The target is a membrane protein from Salmonella enterica, possibly a single domain of it.

Target sequence: MRQYTINNEFIYNESLREIISLHDKKVLKVTLMRARCLSYLFENAYKKLITREMISHAVWGERSQFVSDANLTQLLYLLRRDLQQIGLFELFVTLPQAGDKNR

Starting binder sequence: NESKEETAKRLAQDVIVKVEDAVELFGMNPKEAKEARKILKKELKKVEKNPGGAEEELKKRKKAVEEAMKAPNAKAFLKLFEKKLKEN

Structure prediction before any mutation:
């Protein structure tokens, strides 16, 4: 079970699927698929390139071959929105958008 | 010392999140996602109208979503979700 500290401002608890703001102690619960996406990004932050296909496979596993690119775009959008709600804007710039931008 | 109303609110949120888990797990299109949320909204209104035993009723709905998530796809999930809700 993993816990990540983000910029000394947030804690992401993987097992609880929660992001905690250290500033105001607000807690954001994230969905299972968004949590998988977050965990993948933190575990693979060292890589030069994270593609949409890599993210899709980390999130849906074998189902990724049946999940559309539009589903991934929506998931990333909702994750960015969740992060904005709790004030975690810096991860927003590292998330892939429509198209292959994480190079 | 959480009040009964606070417990019901927390459990209702748990069910909402579980339905969103399903929407994302199955990669539902907008029509399927709207249907899943509509089914949930209807069920939450039923619990609201009968506040006695709200905690048990919300736990049953969460379990119904969890059982339906064993379905192979979004269409099967929606059918199974409604079926499990009617068995209560």
């Amino acid at each position: 079970m993993r816990q990540y500290t983000i910029n000394n401002e947030f804690i992401y608890n993987e097992s609880l699927r929660e992001i905690i703001s250290l500033h105001d102690k607000k807690v954001l619960k994230v969905t299972l698929m968004r949590a998988r996406c977050l965990s993948y990004l933190f575990e693979n932050a060292y890589k030069k390139l994270i593609t949409r296909e890599m993210i899709s496979h980390a999130v849906w596993g074998e189902r990724s071959q049946f999940v559309s690119d539009a589903n991934l775009t929506q998931l990333l959008y909702l994750l960015r929105r969740d992060l904005q709600q709790i004030g975690l804007f810096e991860l927003f710039v590292t998330l892939p958008q429509a198209g292959d931008k994480n190079r | 010392n959480e009040s009964k109303e606070e417990t019901a609110k927390r459990l209702a949120q748990d069910v909402i999140v579980k339905v969103e888990d399903a929407v994302e797990l199955f990669g539902m299109n907008p029509k399927e996602a709207k249907e899943a949320r509509k089914i949930l909204k209807k069920e939450l209104k039923k619990v609201e109208k009968n506040p006695g035993g709200a905690e048990e009723e919300l736990k049953k709905r969460k379990k119904a979503v969890e059982e339906a998530m064993k379905a192979p796809n979004a269409k099967a999930f929606l059918k199974l979700f409604e079926k499990k809700l009617k068995e209560n």

Every structure and binding outcome described here is a computational prediction, not a measurement.

The first mutant carries E24Y, in helix 1 of the binder, and its predicted binding is much weaker than that of the starting design. Glu24 forms a salt bridge with target Arg34, a hydrogen bond to Thr31 and a backbone hydrogen bond to Trp60, while lying against Thr31, Met33, Arg34 and Leu75. With tyrosine, the binder cannot be placed reliably on the target. A neutral ring cannot pair with the arginine's charge and may also be too bulky. The starting design remains the running best.

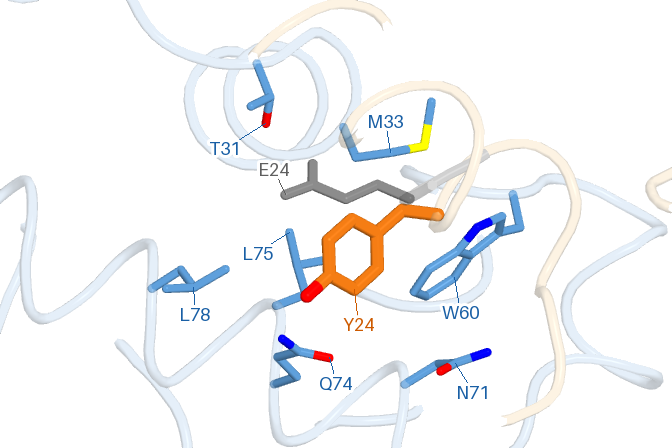
E24Y, with the old side chain in gray, the new one in orange and target residues, including Thr31, Met33, Trp60 and Leu75, in blue. The close-ups each come from a single predicted structure, whose polar contacts are dashed; only those that persist from model to model count as bonds in the text.

At the next position, L25D greatly reduces predicted binding. Binder Leu25 rests against target Met33, a pairing of two nonpolar side chains, whereas the aspartate mutant has no dependable binding geometry. A carboxylate is costly to strip of water and probably makes a poor partner for methionine. Leucine stays.

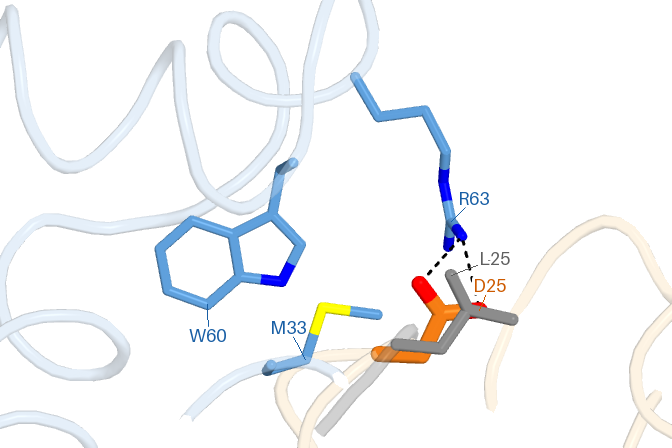
L25D beside target Met33, Trp60 and Arg63.

With L25F, predicted binding is improved. Phenylalanine keeps the contact with target Met33 and also reaches Arg63, both by packing and through a backbone hydrogen bond. Meanwhile, the binder's neighboring Phe26 loses its own packing against Arg63. A longer hydrophobic side chain may fill this site better than leucine, although the comparison does not show which contact matters. This mutant becomes the running best.

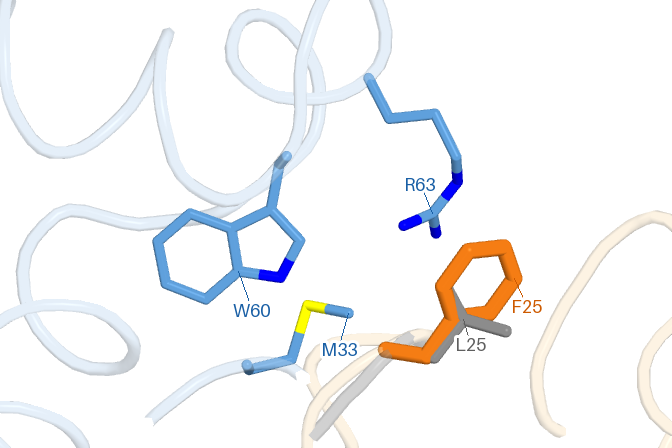
L25F beside target Met33, Trp60 and Arg63.

Adding D21N, also in helix 1, makes predicted binding far weaker. Binder Asp21 forms a salt bridge with target Arg17, and it both touches Leu32 and hydrogen-bonds to that residue's backbone. The asparagine mutant yields no trustworthy model of the complex and is discarded. Because asparagine is nearly the same size and can still form hydrogen bonds, the negative charge is probably what this position needs.

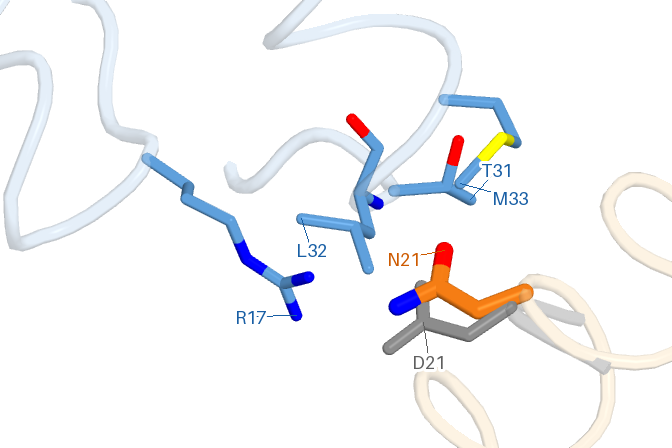
D21N overlaid on the earlier design's pose, with target Arg17, Thr31, Leu32 and Met33.

One helical turn earlier, V17L gives stronger predicted binding. Binder Val17 meets only Lys29 of the target, while leucine extends across Lys29 and Val30 in a strand and Thr31 in the adjoining loop. The extra carbon appears to provide the reach needed to cover this stretch. V17L joins L25F in the running best.

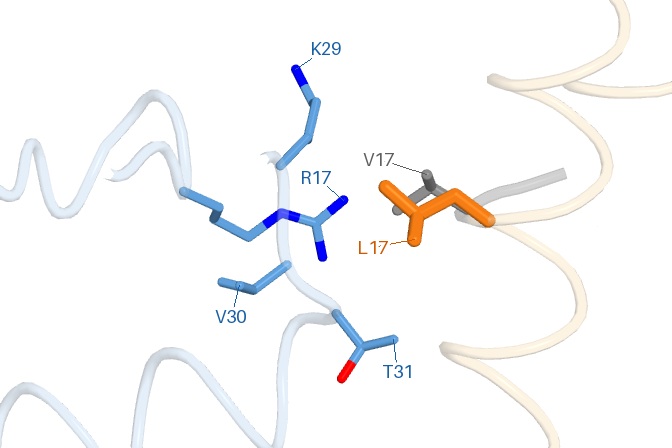
V17L with target Arg17, Lys29, Val30 and Thr31.

Predicted binding is essentially unchanged by F26Y, at the end of helix 1. Both rings only graze target Arg63, and the added hydroxyl gains no partner on the target. The running best keeps Phe26.

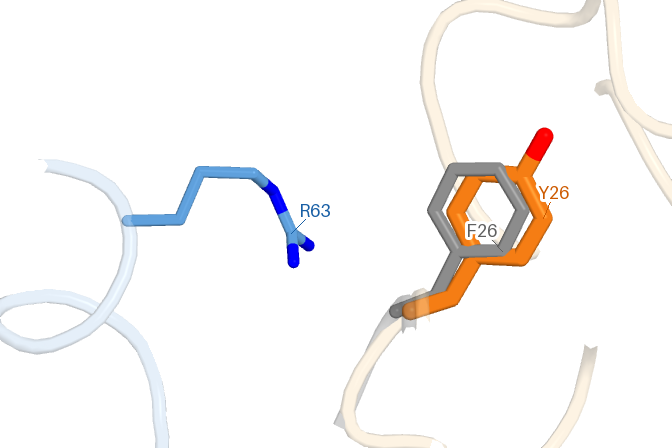
F26Y near target Arg63.

In a binder loop, the substitution P72A reduces predicted binding. Neither proline nor alanine makes a consistent contact with the target, so the contacts do not explain the loss. Pro72 is retained.

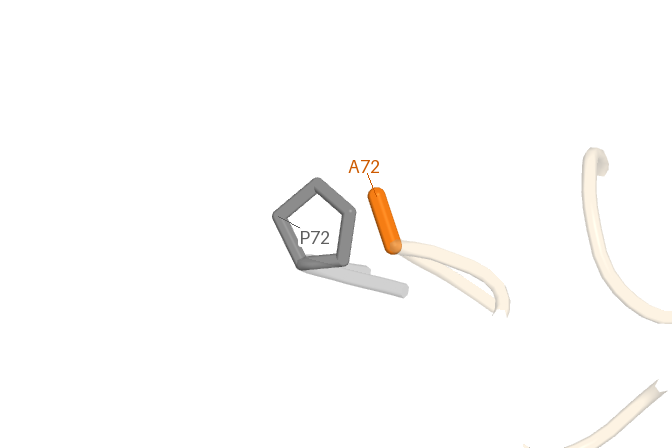
P72A, with no target residue near enough to show.

The G27R mutant has much weaker predicted binding. Gly27 sits in the binder loop just after helix 1. Its backbone hydrogen-bonds to target Asn71 in the starting design, but in the running best it only brushes Val67 and Asn71. Arginine presses against both of these and Trp60 as well. More contact need not mean a better fit: the long, charged side chain may crowd a small, partly nonpolar site. The substitution is dropped.

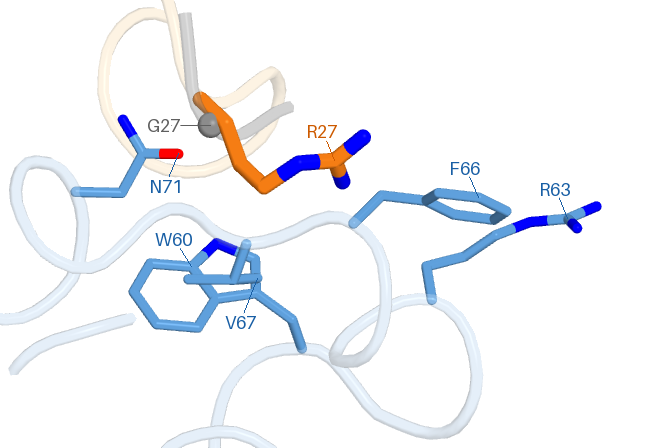
G27R among target Trp60, Arg63, Phe66, Val67 and Asn71.

Near the binder's amino terminus, S3T leaves predicted binding about the same. This loop position has no lasting contact with the target as either serine or threonine, so the extra methyl group presumably has nothing to act on. Ser3 stays.

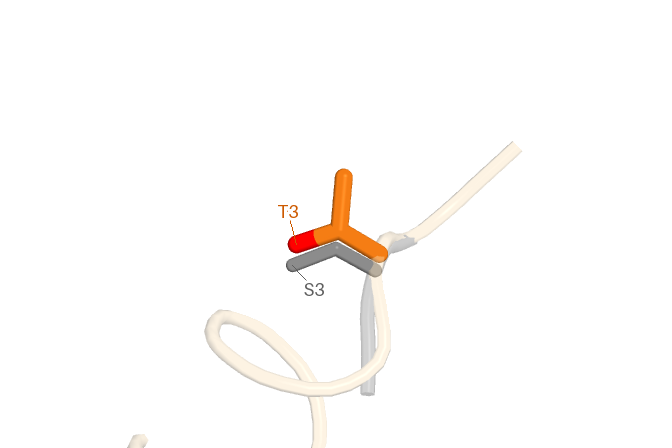
S3T, with no target residue in range.

Predicted binding falls sharply with E24W. As with tyrosine, no reliable complex emerges once binder Glu24 is replaced. Tryptophan cannot reproduce the salt bridge to target Arg34, and its large ring is unlikely to preserve the hydrogen bond to Thr31. Added hydrophobic surface near target Met33 and Leu75 apparently does not compensate, and glutamate is kept.

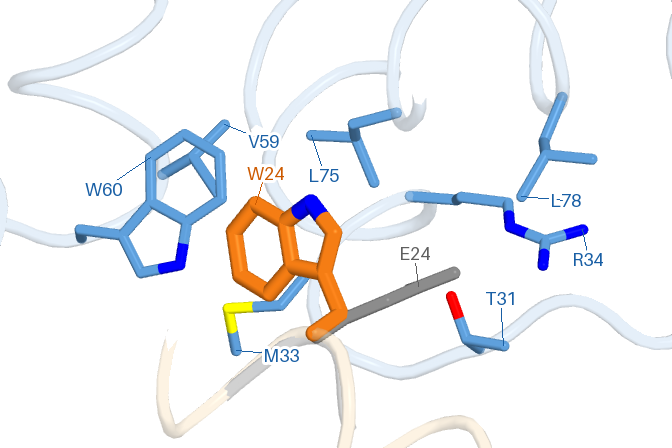
E24W overlaid on the earlier design's pose, with target residues including Thr31, Met33, Arg34 and Trp60.

The substitution G27P improves predicted binding. Where glycine only skims target Val67 and Asn71, proline settles against both, without extending to Trp60 as arginine does. Binder Asp21 also regains packing against target Leu32. The compact ring seems to suit the available space, and its restricted backbone may steady the exit from helix 1. The running best is now V17L/L25F/G27P.

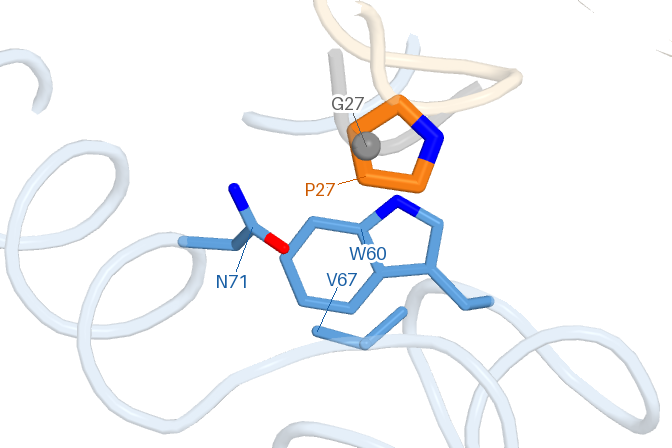
G27P with target Trp60, Val67 and Asn71.

Replacing that proline through P27T weakens predicted binding. Threonine keeps the contacts with target Val67 and Asn71 and adds one with Trp60. Both side chains that reach Trp60 from this position thus fare worse than proline, which suggests crowding, though the loss of backbone restraint could also contribute. Pro27 is carried forward.

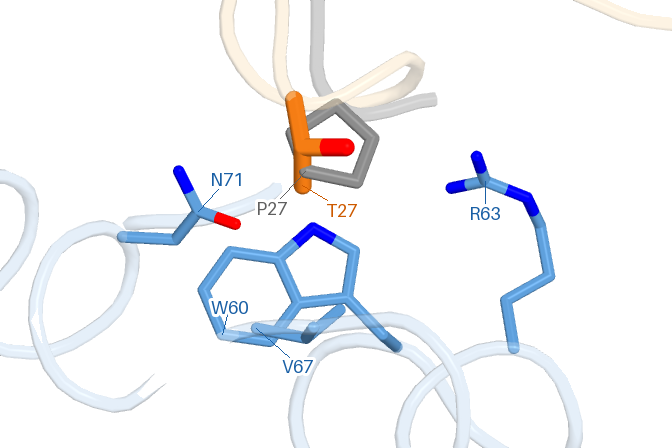
P27T with target Trp60, Arg63, Val67 and Asn71.

For L17W, predicted binding is reduced. Binder Leu17 lies along target Lys29, Val30 and Thr31, whereas tryptophan keeps the outer two and misses Val30. Together with the valine result, this points to a preference for intermediate size: valine seems too short, and the broad, rigid indole seems to follow the surface less closely. Leucine remains.

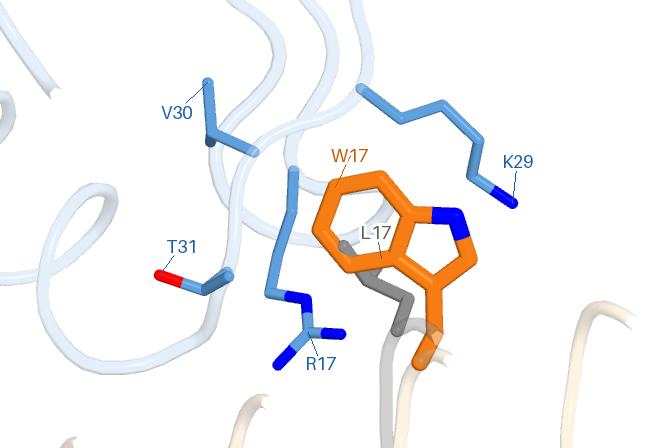
L17W with target Arg17, Lys29, Val30 and Thr31.

The F25M mutant shows no appreciable change in predicted binding. Binder Phe25 touches target Met33 and Arg63, while methionine touches only Met33. The Arg63 contact therefore appears dispensable, and contacts alone do not explain why leucine, which also meets Met33, does less well. A hydrophobic side chain with somewhat more reach may be the common feature. The running best keeps Phe25.

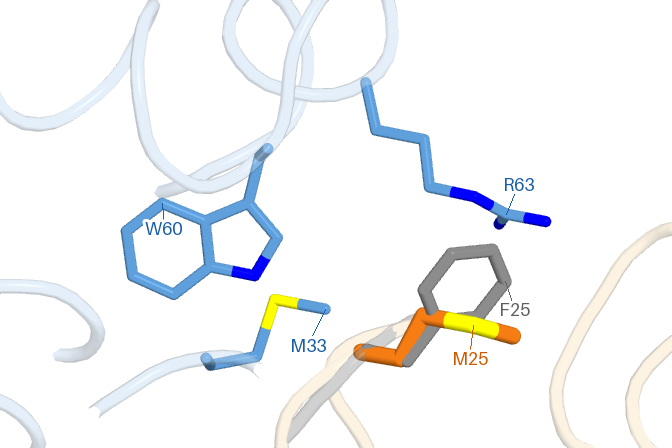
F25M beside target Met33, Trp60 and Arg63.

When E24W is made again, now in a binder containing Pro27, predicted binding is much weaker. Glu24 in the running best still holds its salt bridge to target Arg34 and its hydrogen bonds to Thr31 and Trp60, and the mutant again lacks a well-defined placement. The gain from proline evidently cannot offset the loss of this glutamate, which stays.

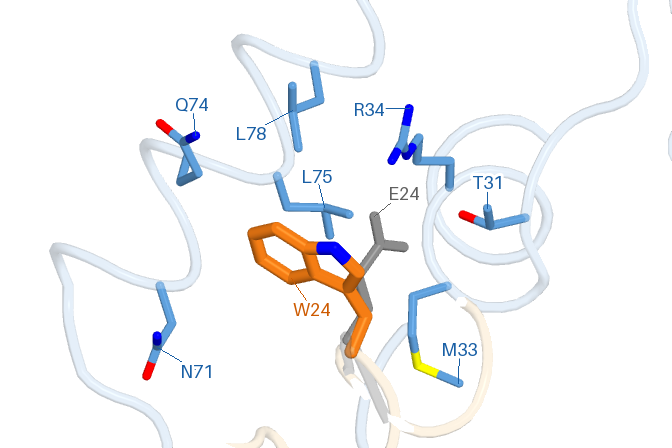
E24W among target residues including Thr31, Met33, Arg34 and Leu75.

With P72Q, predicted binding is effectively unchanged. Binder Pro72 now makes a glancing contact with target Arg63, and the glutamine mutant forms a backbone hydrogen bond to that residue without evident benefit. Since glutamine is tolerated, the earlier alanine result is hard to attribute to a strict need for proline. The substitution is not adopted.

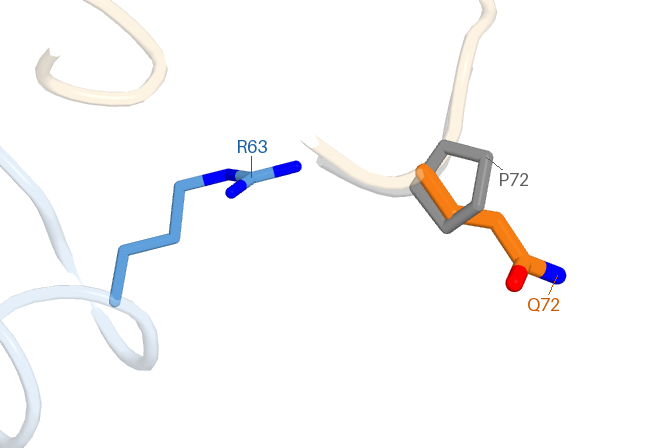
P72Q near target Arg63.

Early in helix 1, T7I makes little difference to predicted binding. Neither threonine nor isoleucine engages the target consistently, which probably explains why swapping a polar side chain for a nonpolar one has so little effect. Thr7 is retained.

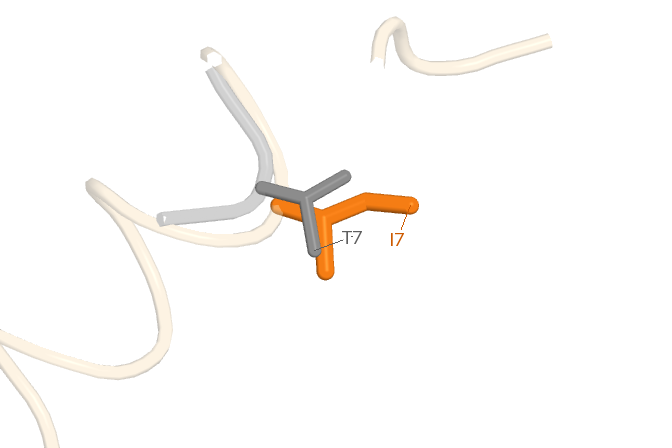
T7I, with no target residue close enough to appear.

The loop substitution A71Y gives weaker predicted binding. Binder Ala71 lightly touches target Arg63, while the larger tyrosine finds no stable contact. Elsewhere, binder Asp21 trades its packing against target Leu32 for packing against Thr31. That shift suggests an indirect disturbance of the interface, though the cause is uncertain. Alanine stays.

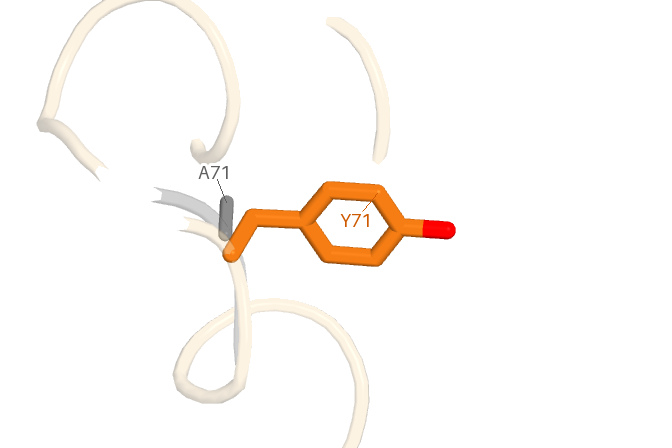
A71Y, with no target residue near enough to draw.

The best design overall is V17L/L25F/G27P. Its predicted binding is much stronger than that of the starting design, and its interface is modelled with confidence.

Final binder sequence: NESKEETAKRLAQDVILKVEDAVEFFPMNPKEAKEARKILKKELKKVEKNPGGAEEELKKRKKAVEEAMKAPNAKAFLKLFEKKLKEN

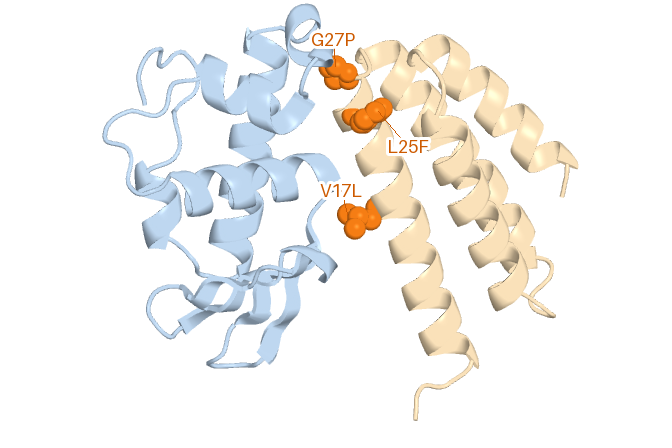
The final complex, with the target in pale blue, the binder in pale orange and the side chains changed by V17L/L25F/G27P as orange spheres.

Against this target, the predictions favor a binder that presents two acidic side chains from helix 1. Asp21 pairs with target Arg17 and hydrogen-bonds to the Leu32 backbone, while Glu24 pairs with target Arg34 and hydrogen-bonds to Thr31 and, through a backbone interaction, Trp60. Around these acids, the predictions favor nonpolar side chains of suitable shape: leucine at binder position 17 along target Lys29 to Thr31, phenylalanine or methionine at position 25 against target Met33, and proline at position 27 against target Val67 and Asn71. Binder Lys18 lies close to the like-charged target Arg17, a possible repulsion that no mutant tests.

The predictions disfavor neutralizing binder Asp21, replacing Glu24 with an aromatic residue, and placing aspartate at position 25 or arginine at position 27. Less severe losses come from tryptophan at 17, threonine in place of Pro27, tyrosine at 71 and alanine at 72, while the substitutions tried at 3, 7 and 26 make little difference. Predicted binding is strongest when both salt bridges are preserved and the side chains around them fit the target's surface without excess bulk.